Edits to a minibinder against a threonyl-tRNA synthetase editing domain-containing protein

The target was a threonyl-tRNA synthetase editing domain-containing protein.

Target sequence: MKLLMFDTNEFWYKPFQKTLETAQTAVDEAAFADSLVIFVNVEEEDELQKDKSIRKAAENILWLAKKTGRTKVVLHSFAHLSESKSGIGFAEAALQGIRDRLAAKGLTVAITPFGYFLEFKIHVKGESLAKVWKSV

Starting binder sequence: GDEVIFPVPIEIRGVIFEAELYEDGDPIFSLKSNDDDDDVDEDYESLFAEFMLAFFEVIDEYPNMSPKELKREFRRRFIEVIEKREQ

All structures and outcomes here are computed views of the interface, not laboratory measurements.

Round 1 changed binder D to K at position 26, S to M at position 33 and D to Q at position 43. With these edits, the complex was predicted to be far less stable than with the starting design, which remained the baseline. Binder D26 had hydrogen-bonded to target N9, H123 and the G126 backbone, and binder S33 to target E119, while binder D43 had no steady partner. The variant could not be placed reliably, so disruption of those bonds was only a possible cause.

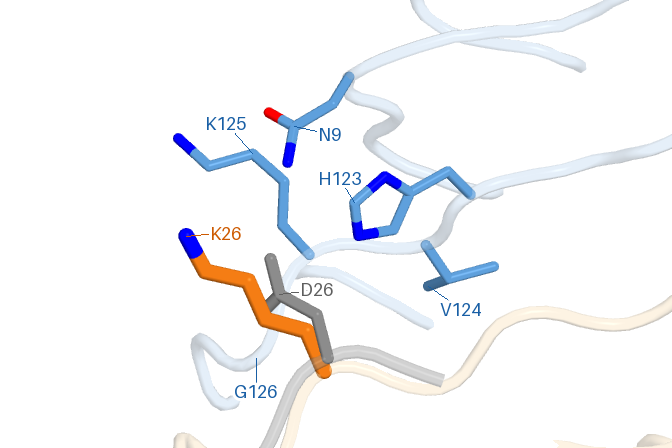
D to K at position 26, with the old side chain gray, the new one orange and target N9, H123, K125 and G126 blue. Dashes in these pictures mark polar contacts in a single prediction; some don't hold up in repeat predictions, and the text doesn't count them.

Round 2 changed D to L at position 26, L to I at position 53 and F to I at position 56. The modelled complex was likely far looser than the baseline's and had no dependable arrangement. Binder L53 had rested against target L4, and binder F56 against target F6, V124 and K131. Leucine cannot form aspartate's side-chain hydrogen bonds, although altered helix packing may also have contributed.

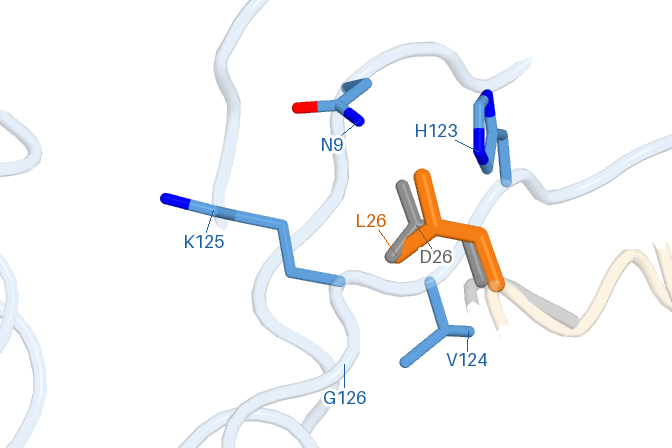
D to L at position 26, beside target N9, H123, K125 and G126.

Round 3 changed D to S at position 26, S to V at position 33 and A to P at position 49. Relative to the baseline, these edits made a better predicted binder, and all were carried forward. Binder S26 kept a hydrogen bond to target H123. Binder V33 retained its backbone bond to target E119 and added packing against target F117, while binder P49 reached target F39 as well as F78. Binder V15 and L31 also met target F117, though binder Y44 lost its contacts there. Broader nonpolar packing plausibly helped, but no edit was isolated.

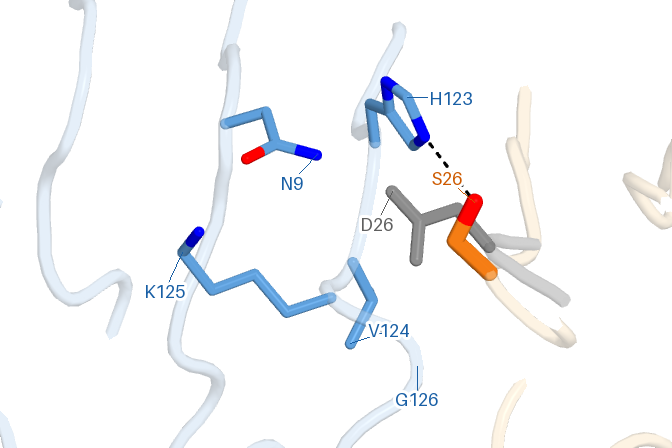
D to S at position 26, beside target N9, H123, K125 and G126.

Round 4 changed E to Y at position 42 and M to Y at position 52. Set against the new baseline, the variant was predicted to be an equivalent binder and was not kept. Binder Y42 exchanged target T19 for F16 and Q17 while staying on F117. Binder Y52 exchanged target F39 for L4 and K131 while staying on F6. Both sites apparently had room for a ring.

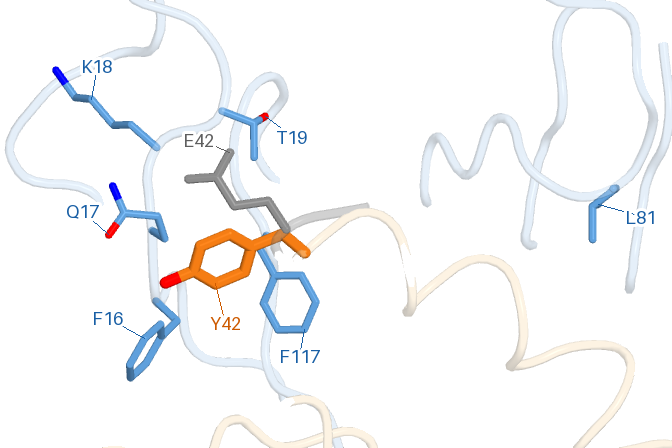
E to Y at position 42, near target F16, Q17, T19 and F117.

Round 5 changed F to N at position 29, K to E at position 32 and E to V at position 42. The prediction was severely impaired binding, with no reliable placement. Binder F29 had paired its backbone with target I122 and laid its ring against target I122 and V124. Binder K32 had only grazed target E119, and binder E42 had touched target T19 and F117. Losing the ring was a plausible cause, though not a separable one.

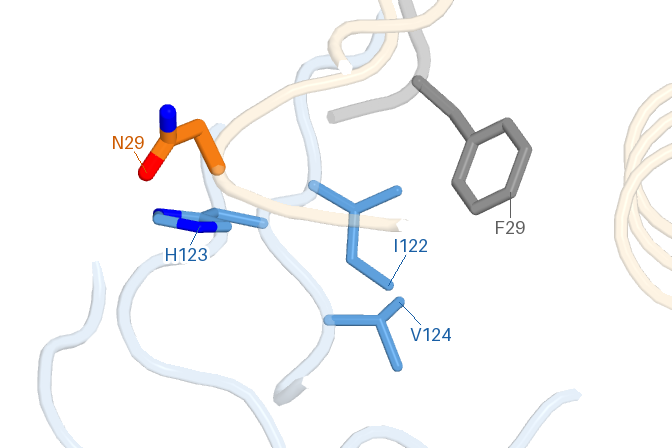
F to N at position 29, overlaid on the baseline pose beside target I122, H123 and V124.

Round 6 changed P to V at position 27, P to L at position 49 and F to Y at position 56. Predicted binding stayed about level, and the baseline stood. Binder V27 kept the backbone bond to target V124 but lost proline's packing there. Binder L49 added target L4, whereas binder Y56 lost target F6. Gains and losses may have cancelled.

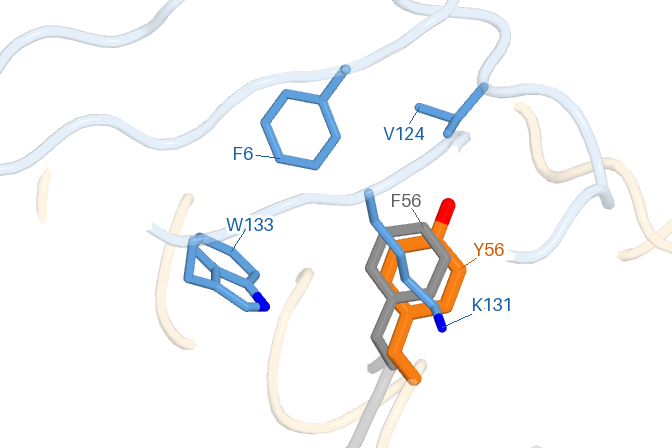
F to Y at position 56, among target F6, V124, K131 and W133.

Round 7 changed F to D at position 29, E to Y at position 45 and F to M at position 56. With these edits, the complex was expected to be much less stable, and its geometry was uncertain. Binder E45 had lain against target F117, L118 and F120 and bonded to the L118 backbone. Aspartate at position 29 would put a charge against nonpolar target I122 and V124, a probable penalty, although the helix edits could have added to it.

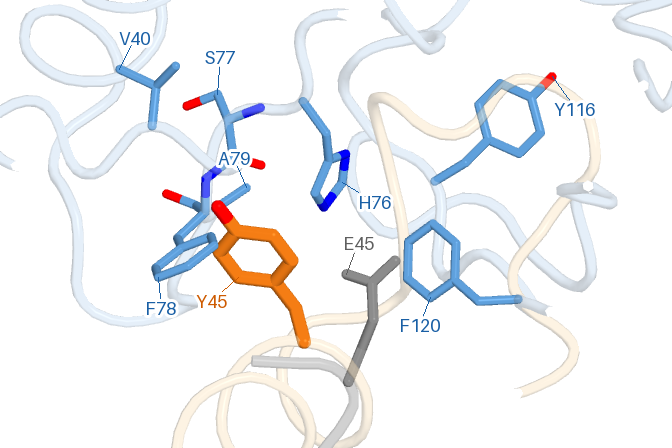
E to Y at position 45, overlaid on the baseline pose near target H76, F78, Y116 and F120.

Round 8 changed E to D at position 42 and M to E at position 52. The computed complex was likely much looser than the baseline's, and no trustworthy structure emerged. Binder M52 had sat against target F6 and F39, where burying a carboxylate would presumably be costly. Shortening binder E42 may also have withdrawn it from target T19 and F117.

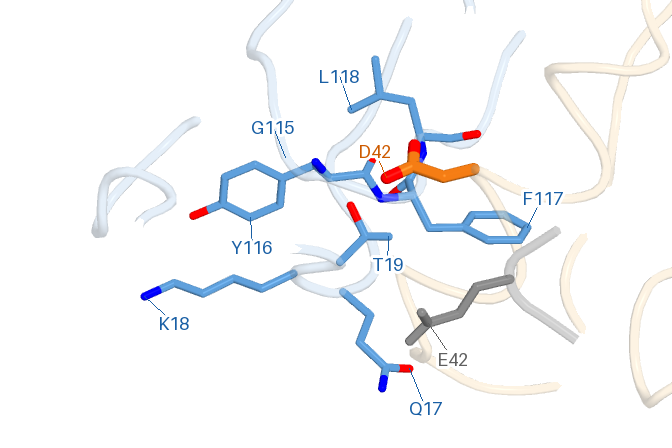
E to D at position 42, overlaid on the baseline pose near target Q17, T19 and F117.

Round 9 changed I to V at position 28 and E to D at position 45. These edits gave a predicted binder equivalent to the baseline and were not retained. Binder V28 still touched target K121 and H123. Binder D45 kept only target F117, suggesting that glutamate's longer reach and its bond to the target L118 backbone were dispensable.

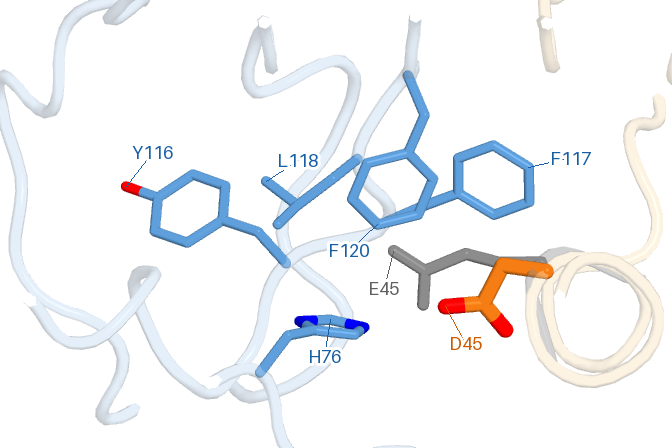
E to D at position 45, near target F117, L118 and F120.

Round 10 changed S to N at position 26 and S to L at position 46. The variant was a weaker predicted binder than the baseline and was discarded. Binder N26 traded serine's hydrogen bond to target H123 for one to the target G126 backbone. Binder L46 met target F78 and L81, where serine had made no steady contact. The lost bond may have mattered, but the contacts did not settle the cause.

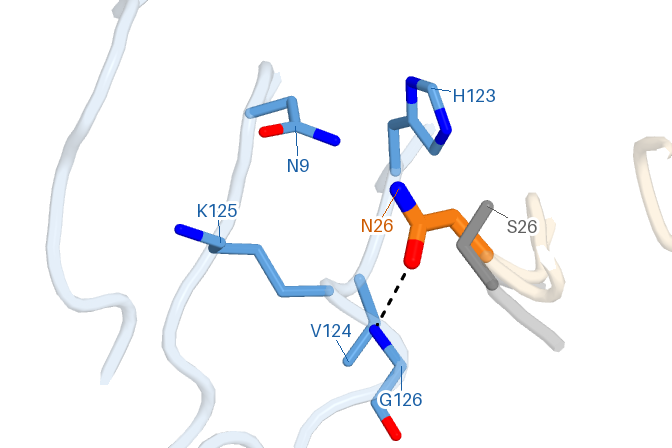
S to N at position 26, beside target H123, K125 and G126.

Round 11 changed I to E at position 28, L to N at position 31 and F to Y at position 56. The prediction was essentially unaltered binding, leaving the baseline in place. Binder E28 added a salt bridge to target K121. Binder N31 left target F117 but kept its backbone pairing with target F120 and added bonds to the target L118 and F120 backbones. Binder Y56 exchanged target V124 for W133. New polar contacts may have offset lost packing.

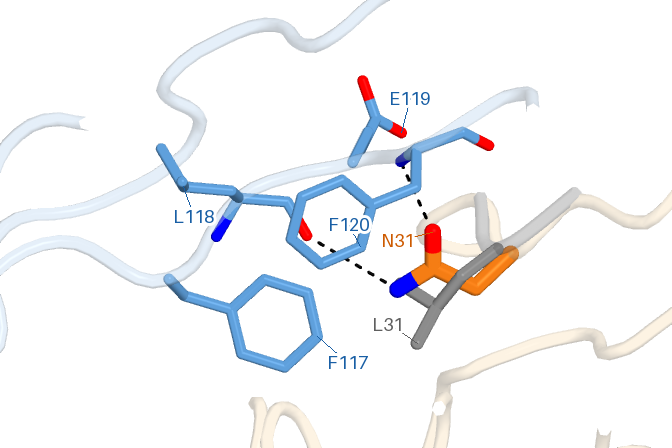
L to N at position 31, beside target F117, L118, E119 and F120.

Round 12 changed L to Y at position 31, F to V at position 48 and M to L at position 52. Predicted binding dropped sharply, and the binder's position became unreliable. Binder L31 had covered target F117 and F120, binder F48 target F39, F120 and I122, and binder M52 target F6 and F39. Reshaping all of these together probably spoiled the fit of this hydrophobic cluster.

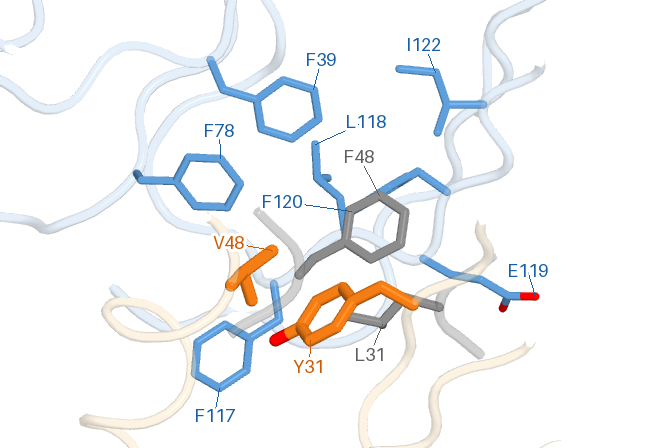
L to Y at position 31 and F to V at position 48, near target F39, F117, F120 and I122.

Round 13 changed E to M at position 45 and F to Q at position 56. The complex was predicted to be about as stable as before, and neither edit was kept. Binder M45 lay against target F16, F117 and E119 without the former backbone bond. Binder Q56 touched only target K131, implying that a ring against target F6 and V124 was not essential.

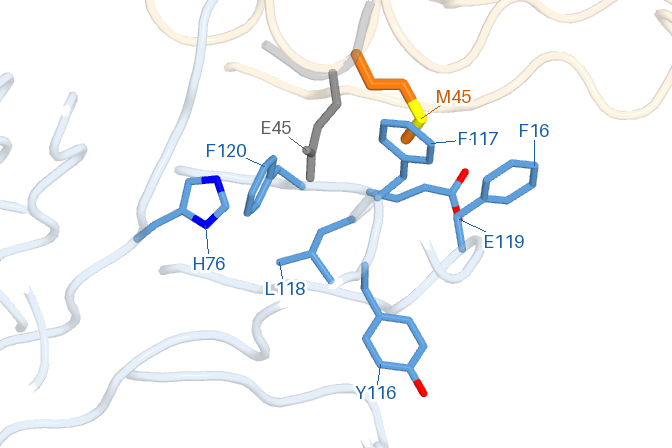
E to M at position 45, near target F16, F117, L118 and E119.

Round 14 changed P to V at position 27 and K to R at position 32. The modelled complex was likely tighter, and this variant became the baseline. Binder V27 kept its backbone bond to target V124, and binder R32, like lysine, only brushed target E119. Elsewhere, binder R85 gained contact with target H80, and binder D60 lost its salt bridge to target K131. These contacts did not clearly explain the gain, and V27 had also appeared in the neutral round 6.

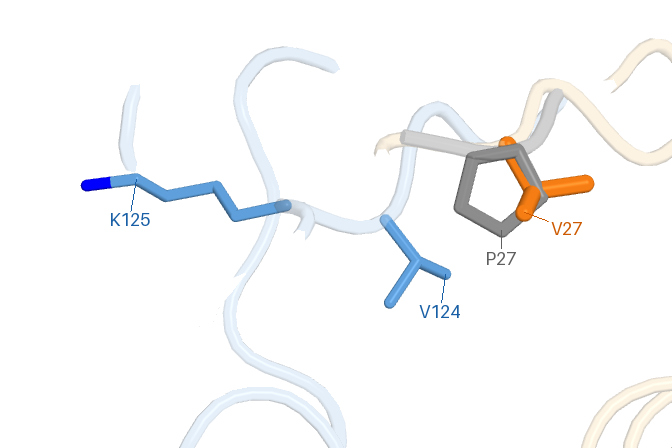
P to V at position 27, beside target V124 and K125.

Round 15 changed S to E at position 30 and E to S at position 45. Relative to the new baseline, the result was an equivalent predicted binder, which was not adopted. Binder E30 added a salt bridge to target K121, while binder S45 kept target F117 but lost target F120 and the L118 backbone bond. The effects may have balanced, or both may have been small.

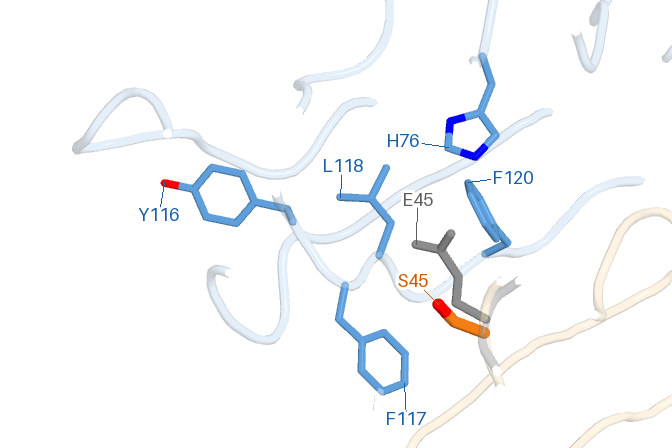
E to S at position 45, near target F117, L118 and F120.

Round 16 changed D to T at position 38 and K to D at position 68. Set against the baseline, the variant was predicted to bind about equally well and was not kept. Binder T38, in a loop, gained a backbone hydrogen bond to target Q17, while binder R85 lost one to target H80. Position 68, in the second helix, made no steady target contact with either side chain.

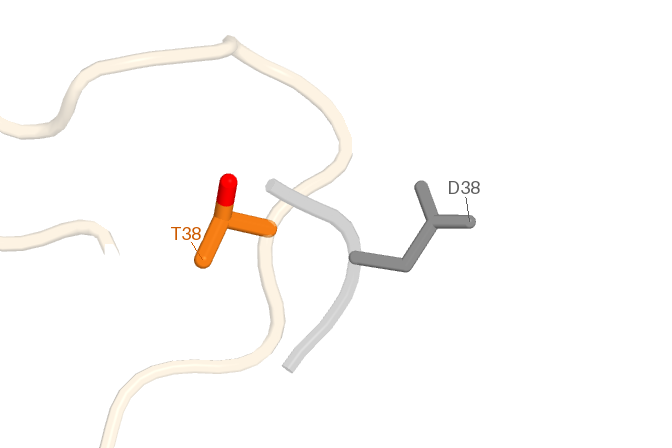
D to T at position 38, with no target residue close enough to be drawn.

The best design overall came from round 14 and was predicted to bind better than the start. It carried D to S at position 26, P to V at position 27, K to R at position 32, S to V at position 33 and A to P at position 49.

Final binder sequence: GDEVIFPVPIEIRGVIFEAELYEDGSVIFSLRVNDDDDDVDEDYESLFPEFMLAFFEVIDEYPNMSPKELKREFRRRFIEVIEKREQ

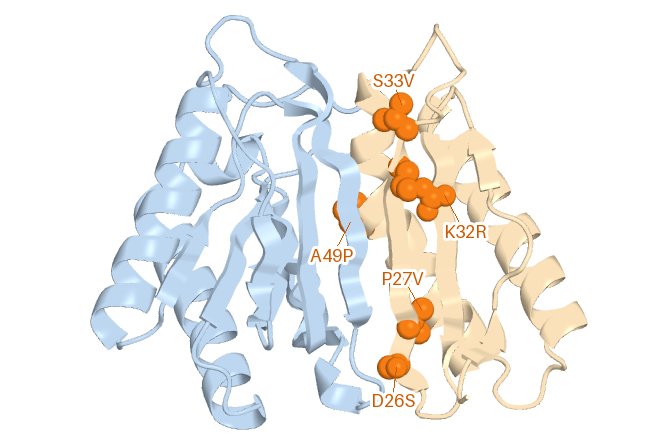
The final complex, with the target pale blue, the binder pale orange and side chains that differ from the start as orange spheres.

The predictions favored a binder strand that paired through positions 27, 29 and 31 with the backbone of target V124, I122 and F120, beside a helix covering the target's aromatic face. Since every round combined edits, individual preferences remained inferences. Along the binder strand, they pointed to a small polar residue at 26 able to bond to target H123, phenylalanine at 29, valine at 33, and valine at 27 together with arginine at 32. In the binder helix, they pointed to phenylalanine at 48, proline or leucine at 49, and methionine or tyrosine at 52. Binder positions 28, 45 and 56 accepted varied side chains, and added salt bridges to target K121 brought no net predicted gain. The predictions disfavored variants with lysine or leucine at 26, asparagine at 26 alongside leucine at 46, a small polar or charged residue at 29, glutamate at 52 alongside aspartate at 42, or simultaneous reshaping of 31, 48 and 52.